# Stepwise editing of a nanobody against a RecA-dependent nuclease

The target was the recombination enhancement, RecA-dependent nuclease from Pseudomonadota.

Target sequence: MSKAARNHMDKVAQLPCVICLYKLGVETRPVHVHHDTVPADDFAVAALCPEHHQGSTGVHGLHRRAFKAMWRLTDTDLLAMTNRAIAEGR

Starting nanobody (numbered sequentially, not by an antibody scheme): QVQLQESGGGLVQAGGSLRLSCAASGSTSSILIMGWYRQAPGKEREFVAAILRGGSTNYADSVKGRFTISRDNAKNTVYLQMNSLKPEDTAVYYCAVLVYRGTIKDYWGQGTQVTVSS

This is the structural model for those sequences.
């Protein structure tokens, strides 16, 4: 992992969960840093709380179709939300 | 903690209607989402519908136009109105809530059986 990638992932780790923030209006910490592409890219990461990462309503807890139906979010949306949170100084 | 009690399941003829209720009790002030999931025998649990604290709703494609989720905030109760029921809607229906108190946690009911006969 490059220094730039580690710095980016460390910054993402300090964010609130982007689903909680933008869909629910609440801030939750700490987050897991979720790799959201295959193959994994250390810059393609999203900040997700344990529930939204691995819980019953999360990206790994639901089938992909069910996650999209529940949240109306794609992998691209999660990256965009994470980048938005960084840009907003969250 | 939050306790959930589902009711309203049963046997119904295809084309018929049922209304499920789920009453939340306990530490309910921090409920952010109330929703319904279902599981048919031999299948994975699937999302049906959810209503967020702000009132917005999301539905699985398979139930859009037939099912309506609503919430009575004063009673901490969520409803699922199920119309135009089909045999493939047969499942155990689970109420679930997401609660925020510094972290997010989910709580689940015991489930209520819905059986749709042809």
């Amino acid at each position: 992992m490059s220094k730039a990638a580690r710095n980016h992932m460390d910054k993402v780790a300090q964010l609130p969960c982007v689903i909680c923030l933008y869909k629910l209006g609440v801030e939750t910490r700490p987050v897991h840093v979720h790799h959201d592409t295959v193959p994994a890219d250390d810059f393609a990461v999203a900040a997700l709380c344990p529930e939204h990462h691995q819980g019953s309503t999360g990206v790994h807890g639901l089938h992909r179709r069910a996650f999209k139906a529940m949240w109306r979010l794609t992998d691209t949306d999660l990256l965009a939300m994470t980048n938005r949170a960084i840009a907003e100084g969250r | 903690q939050v306790q959930l009690q589902e009711s309203g399941g049963g046997l119904v003829q295809a084309g018929g209607s049922l209304r499920l209720s789920c009453a939340a009790s306990g530490s309910t002030s921090s409920i952010l989402i109330m929703g319904w999931y279902r599981q048919a025998p031999g299948k994975e649990r699937e999302f049906v519908a959810a209503i967020l604290r702000g009132g917005s709703t999301n539905y699985a494609d398979s139930v859009k136009g037939r099912f309506t989720i609503s919430r009575d905030n004063a009673k901490n109760t969520v409803y699922l109105q199920m119309n135009s029921l089909k045999p493939e809607d047969t499942a155990v229906y689970y109420c679930a809530v997401l609660v925020y108190r510094g972290t997010i946690k989910d709580y689940w009911g015991q489930g209520t059986q819905v059986t749709v006969s042809s």

All structures and binding outcomes described here were predicted by computation, not measured.

## Step 1: Y100→W

Binder Y100, in CDR3, lay against target loop residues V26, E27 and T28 and hydrogen-bonded to the E27 backbone. Y100→W was predicted to leave the interaction essentially unchanged, so the starting design remained the current lead. Tryptophan kept the V26 contact and bonded to T28 instead, perhaps an even exchange.

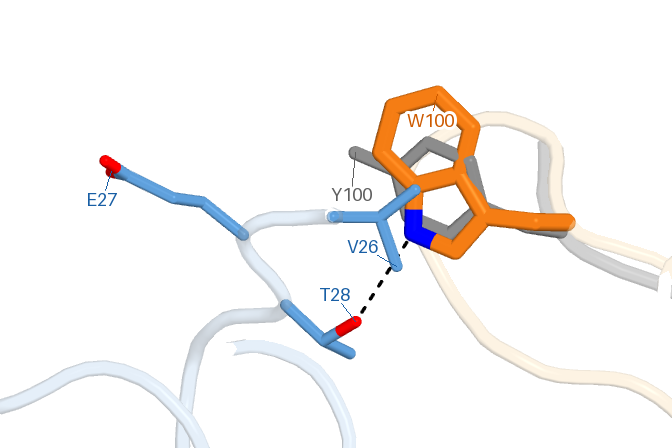
Y100→W beside target V26, E27 and T28, with the old side chain gray, the new one orange and target residues blue. Each close-up shows one of several predicted models, with close polar atoms joined by dashes; some don't hold up in repeat predictions, and the text doesn't count them.

## Step 2: Y59→K and I104→G

Binder Y59 (CDR2) grazed target A69, while I104 (CDR3) rested on target C20 and E51. The binder bearing Y59→K and I104→G was predicted to engage less tightly than the current lead. No reliable complex emerged. Losing the isoleucine packing was a plausible cause, although neither edit was tested alone.

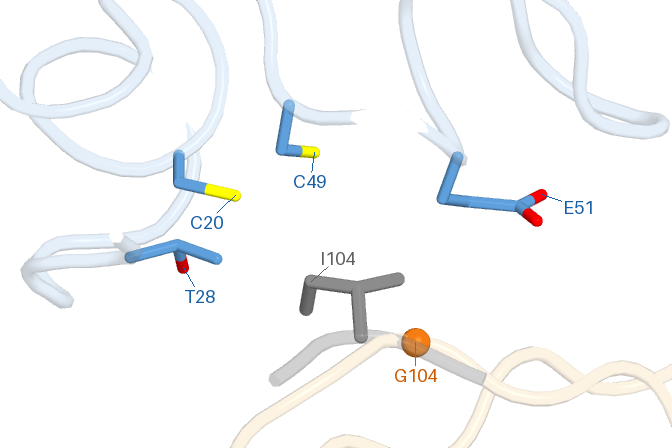
I104→G with target C20, T28, C49 and E51.

## Step 3: L32→Y and I33→Y

In CDR1, L32 touched target L24, and I33 met the hydrophobic target residues L24, M70 and W71. With L32→Y and I33→Y included, the binder was expected to track the current lead closely, and neither edit was kept. Y32 added target V26 while Y33 lost L24, so gains and losses may have cancelled.

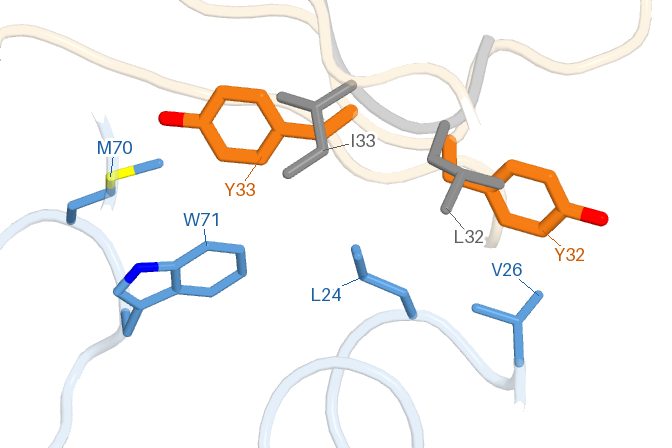
L32→Y and I33→Y with target L24, V26, M70 and W71.

## Step 4: I33→V and Y100→D

Binder I33 contacted target L24, M70 and W71, and Y100 covered the target's V26–T28 loop. Together, I33→V and Y100→D weakened the predicted interaction. The binding geometry was uncertain. Both edits removed nonpolar surface, and aspartate may also have been repelled by target E27.

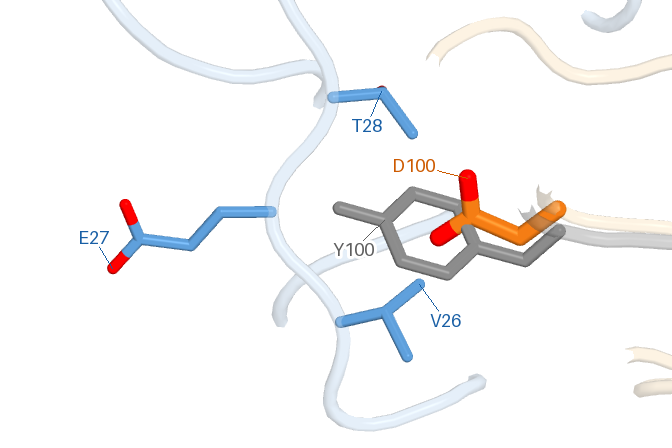
Y100→D laid onto the earlier design's pose, with target V26, E27 and T28.

## Step 5: I33→Y and D106→L

Binder I33 sat on target L24, M70 and W71. D106, in CDR3, hydrogen-bonded to target S56 but pressed against the similarly charged target E51. The binder bearing I33→Y and D106→L was predicted to engage more tightly and became the current lead.

Y33 hydrogen-bonded to target T57 while retaining M70 and W71, and L106 also leaned on T57. Relief of charge repulsion and the new hydrogen bond were both plausible contributors, but their effects were not separated.

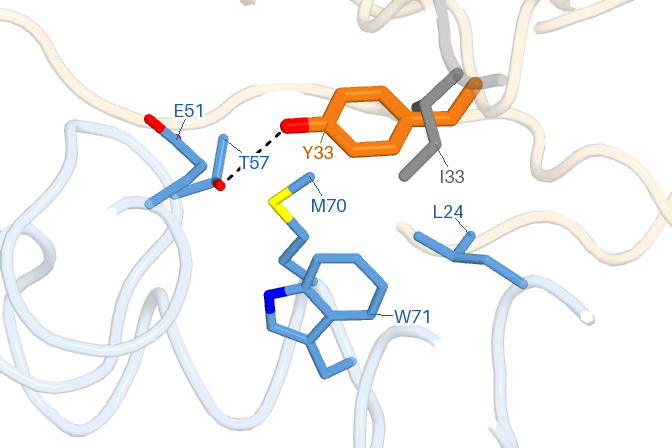
I33→Y with target L24, E51, T57, M70 and W71.

## Step 6: Y33→A and L98→I

Binder Y33 engaged target T57, M70 and W71, whereas L98 (CDR3) only brushed target L24, E51 and H52. With Y33→A and L98→I included, predicted binding stayed close to that of the current lead, which was retained.

Alanine gave up the ring's contacts, but I98 reached target W71, binder R53 bonded to the target L24 backbone, and binder I104 met target C20 and T28. These gains may have compensated.

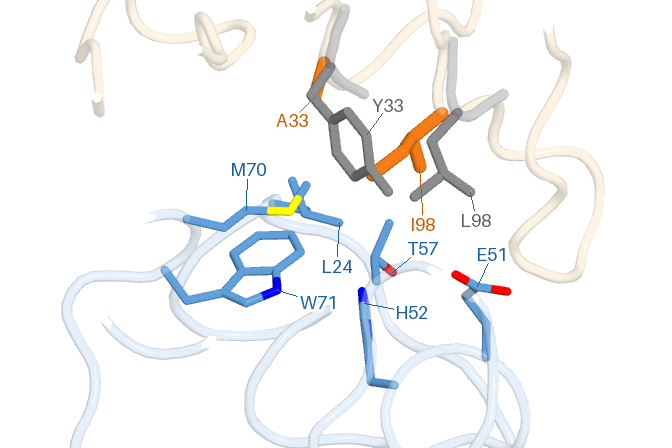
Y33→A and L98→I with target L24, T57, M70 and W71.

## Step 7: L106→F

Binder L106 rested on target T57. L106→F was predicted to weaken the interaction. Phenylalanine touched target S56 and T57, but binder Y33 lost its hydrogen bond to T57. The larger, rigid ring may have fitted this loop poorly, despite contacts gained elsewhere.

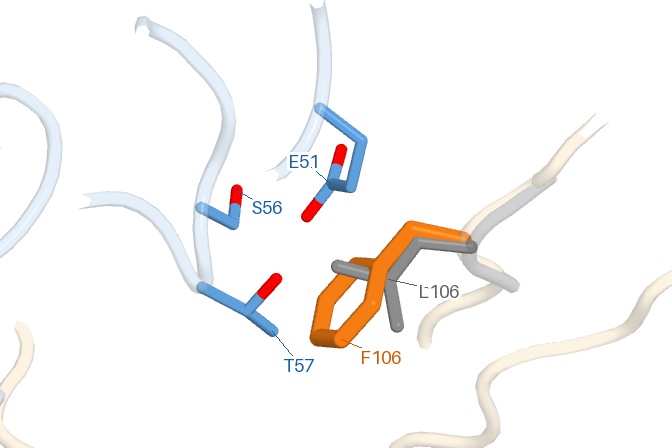
L106→F with target E51, S56 and T57.

## Step 8: Y59→H and Y100→K

Binder Y59 scarcely reached target A69, while Y100 lay on target V26 and T28. The binder bearing Y59→H and Y100→K was predicted to engage far less tightly than the current lead. It could not be placed reliably. Loss of aromatic packing at position 100 was one possible cause, though Y59→H could have contributed.

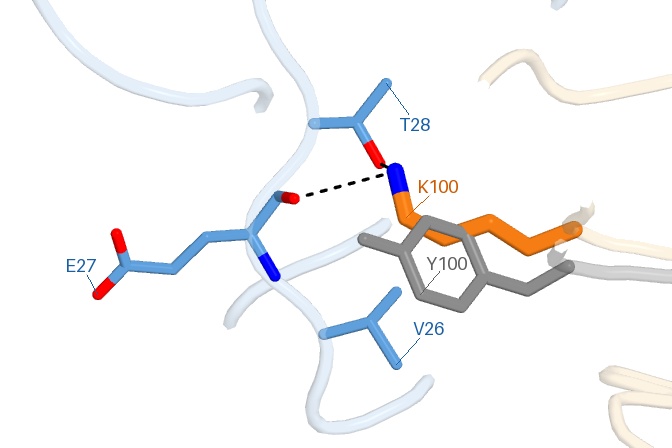
Y100→K with target V26, E27 and T28.

## Step 9: L98→D

Binder L98 made only glancing contact with target L24, E51 and H52. With L98→D included, the binder was expected to underperform the current lead by a wide margin. No dependable pose resulted. A carboxylate was probably costly so close to acidic E51 and nonpolar L24, even though leucine had touched them so lightly.

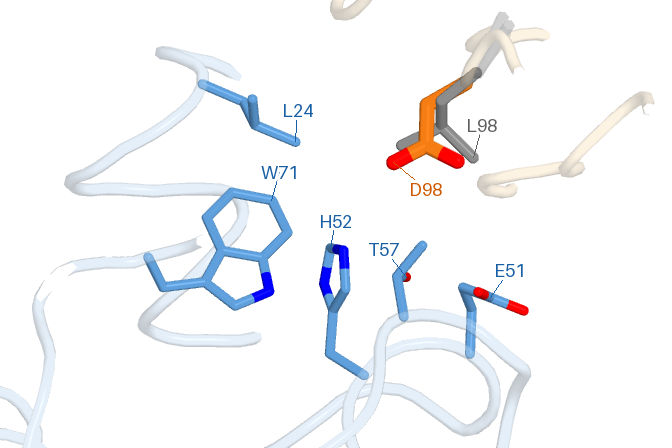
L98→D with target L24, E51, H52, T57 and W71.

## Step 10: Y33→F

Binder Y33 hydrogen-bonded to target T57 and lay against T57, M70 and W71. Y33→F strengthened the predicted interaction and was carried into the current lead.

F33 itself retained only M70. However, binder Y37 and R53 gained hydrogen bonds to the backbones of target S56 and L24, respectively, and binder I104 regained target C20. Removing the hydroxyl may have let the wider interface settle more favorably.

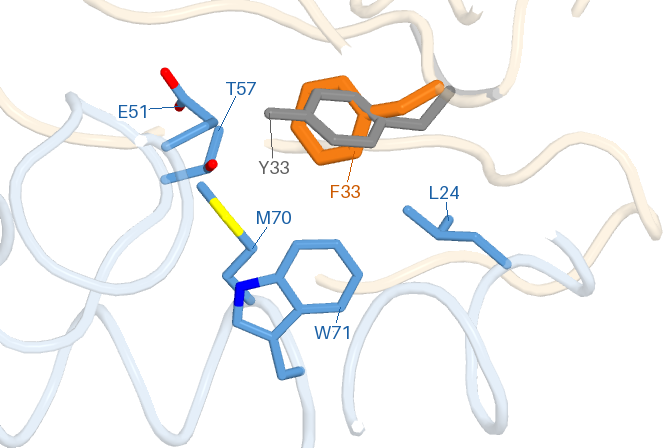
Y33→F with target L24, E51, T57, M70 and W71.

## Step 11: Y100→W

Binder Y100 contacted target V26 and T28 and bonded to the E27 backbone. The binder bearing Y100→W was predicted to engage about as tightly as the current lead, which stayed in place. Tryptophan preserved the packing without the hydrogen bond, suggesting that aromatic surface mattered more than that bond.

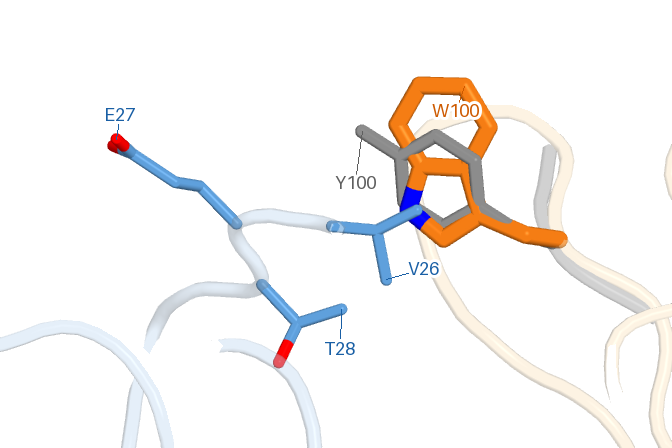
Y100→W with target V26, E27 and T28.

## Step 12: F33→Y and Y100→W

Binder F33 touched target M70, and Y100 spanned the target's V26–T28 loop. With F33→Y and Y100→W included, the binder was expected to underperform the current lead.

Y33 added target T57 and W71, but W100 held only V26, and hydrogen bonds to target S56 and R72 disappeared. Steps 10 and 11 pointed to the restored hydroxyl at position 33 as the likelier cause.

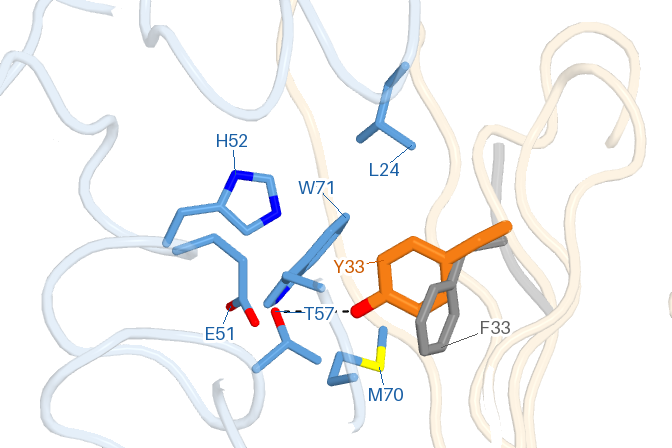
F33→Y with target L24, H52, T57, M70 and W71.

## Step 13: F33→I and Y100→L

Binder F33 met target M70, while Y100 engaged target V26, E27 and T28. Combining F33→I with Y100→L weakened the modelled interaction. I33 reached target L24, M70 and W71, but L100 kept only V26. Poorer coverage of the loop may have been responsible, although both rings were removed at once.

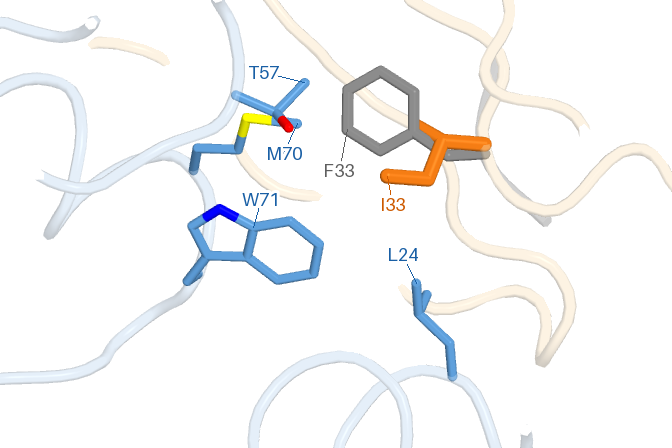
F33→I with target L24, T57, M70 and W71.

## Step 14: L32→D

Binder L32 nestled against target L24 and V26. The binder bearing L32→D was predicted to engage far less tightly than the current lead. Its placement was unresolved. Aspartate would have had to shed water beside nonpolar side chains that offered no countercharge, a likely source of the penalty.

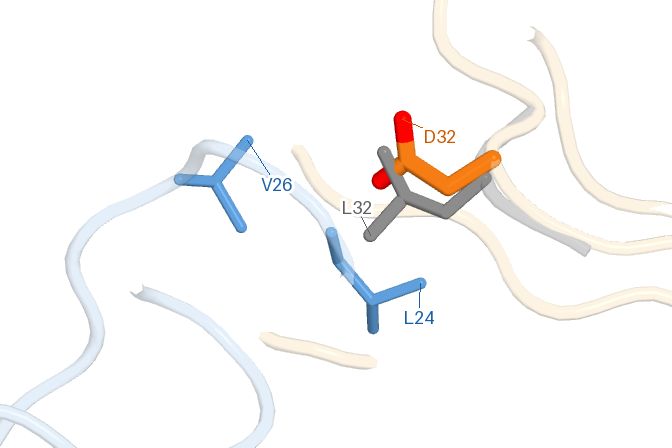
L32→D laid onto the earlier design's pose, with target L24 and V26.

## Step 15: G102→A and I104→Y

In CDR3, G102 skimmed target E27 and T28, and I104 fitted against target C20, C49 and E51. With G102→A and I104→Y included, predicted binding fell far below that of the current lead. No trustworthy complex was obtained. Tyrosine may have been too bulky, or alanine may have restricted a turn that needed glycine.

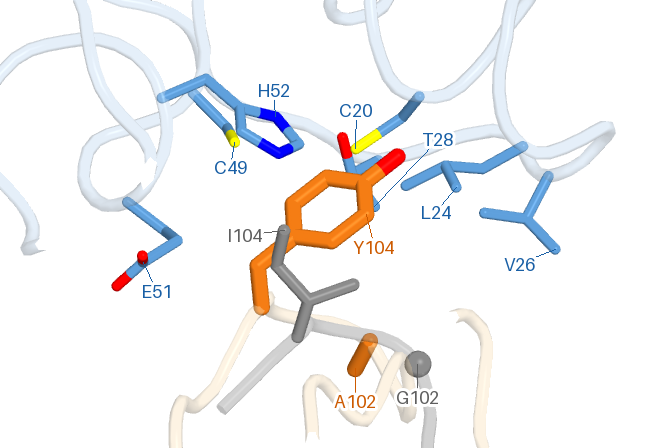
G102→A and I104→Y laid onto the earlier design's pose, with target C20, T28, C49 and E51.

## Step 16: F33→I and L98→D

Binder F33 contacted target M70, and L98 now lay against target E51. Together, F33→I and L98→D greatly weakened the predicted interaction.

I33 covered target L24, M70 and W71, but D98 only grazed target T57, and hydrogen bonds to the target S56 and L24 backbones were lost. As in step 9, negative charge near E51 was the probable liability.

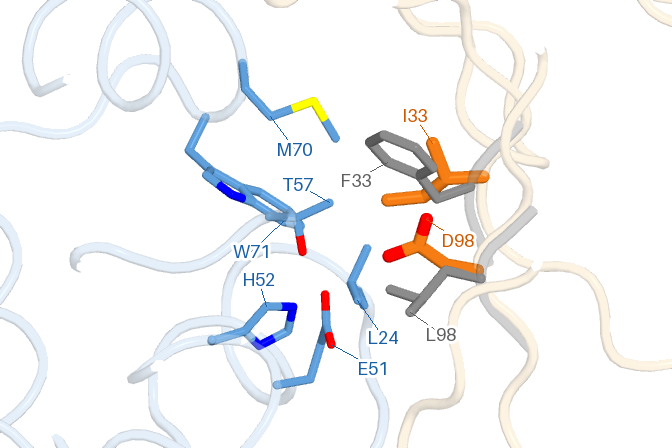
F33→I and L98→D with target L24, E51, T57, M70 and W71.

## Step 17: L32→N and R53→K

Binder L32 touched target L24 and V26, and R53 (CDR2) bonded to the L24 backbone. The binder bearing L32→N and R53→K was predicted to engage about as tightly as the current lead and was not adopted.

K53 made no stable contact, but N32 both touched L24 and bonded to its backbone, apparently replacing the arginine's bond. Tolerance of neutral asparagine suggested that charge, more than polarity, underlay the result in step 14.

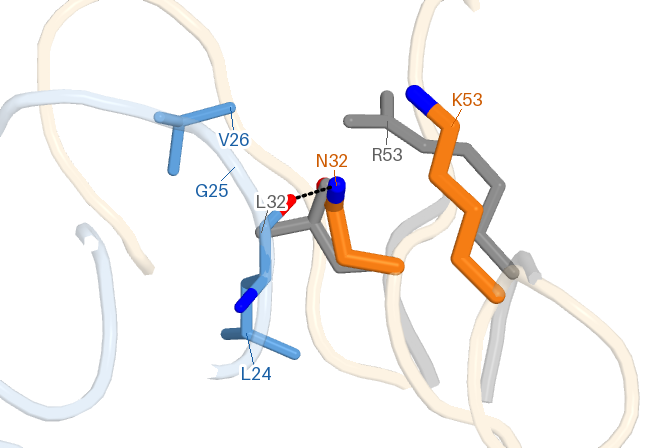
L32→N and R53→K with target L24, G25 and V26.

## Step 18: N58→D

Binder N58, in CDR2, lay against target M70 and R72, hydrogen-bonding to R72 and the M70 backbone. With N58→D included, the binder was expected to underperform the current lead severely. No reliable pose was found. Although aspartate could in principle pair with arginine, it lacks the amide donor that probably served the M70 carbonyl.

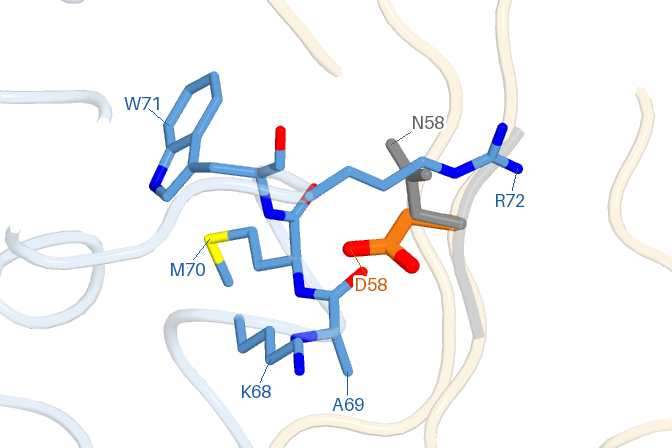
N58→D laid onto the earlier design's pose, with target A69, M70, W71 and R72.

## Step 19: F33→Y and L98→G

Binder F33 rested on target M70, and L98 on target E51. Pairing F33→Y with L98→G strengthened the predicted interaction, and this variant became the current lead.

G98 had no persistent contact, but Y33 lay against target L24, T57, M70 and W71 and hydrogen-bonded to target H52 and T57. Binder A50 and L52 also reached target M70 and W71, respectively. Because tyrosine had trailed phenylalanine while L98 was present, removing the leucine side chain probably made room for it to seat fully.

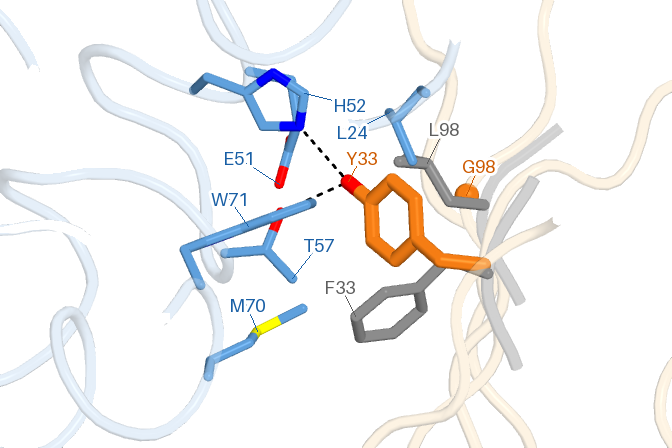
F33→Y and L98→G with target L24, E51, H52, T57, M70 and W71.

## Final design: I33→Y, L98→G and D106→L

The step 19 design was the best overall. It was predicted to bind far better than the starting nanobody, with a confidently modelled interface.

Final sequence: QVQLQESGGGLVQAGGSLRLSCAASGSTSSILYMGWYRQAPGKEREFVAAILRGGSTNYADSVKGRFTISRDNAKNTVYLQMNSLKPEDTAVYYCAVGVYRGTIKLYWGQGTQVTVSS

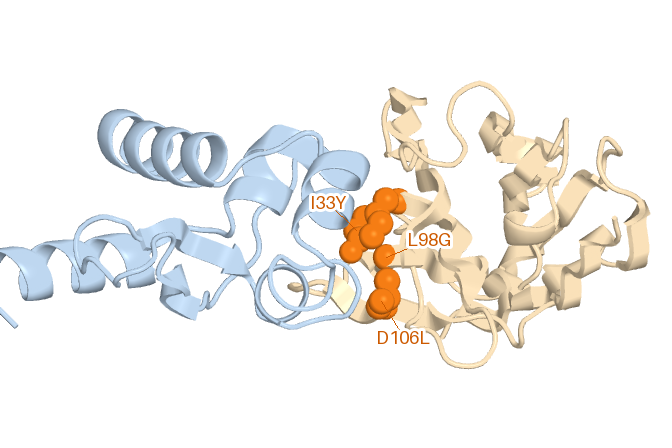
The whole final complex, with the target pale blue, the binder pale orange and side chains that differ from the start as orange spheres.

The predictions favored an aromatic residue at binder position 33 against target L24, M70 and W71, chosen together with position 98. Phenylalanine did better beside L98, but tyrosine beside G98 did best, adding hydrogen bonds to target H52 and T57. At binder position 106, near target E51 and T57, neutral leucine was retained and was preferred to phenylalanine.

Around this center, the favored binder had an uncharged residue at 32 against target L24, asparagine at 58 against target M70 and R72, and tyrosine or tryptophan at 100 over the target's V26–T28 loop. It also kept isoleucine at 104 against target C20 and C49.

The predictions argued most clearly against aspartate at binder positions 32, 58 and 98. Charged or aliphatic residues at 100 and glycine or tyrosine at 104 also appeared unfavorable, although that evidence came only from paired edits.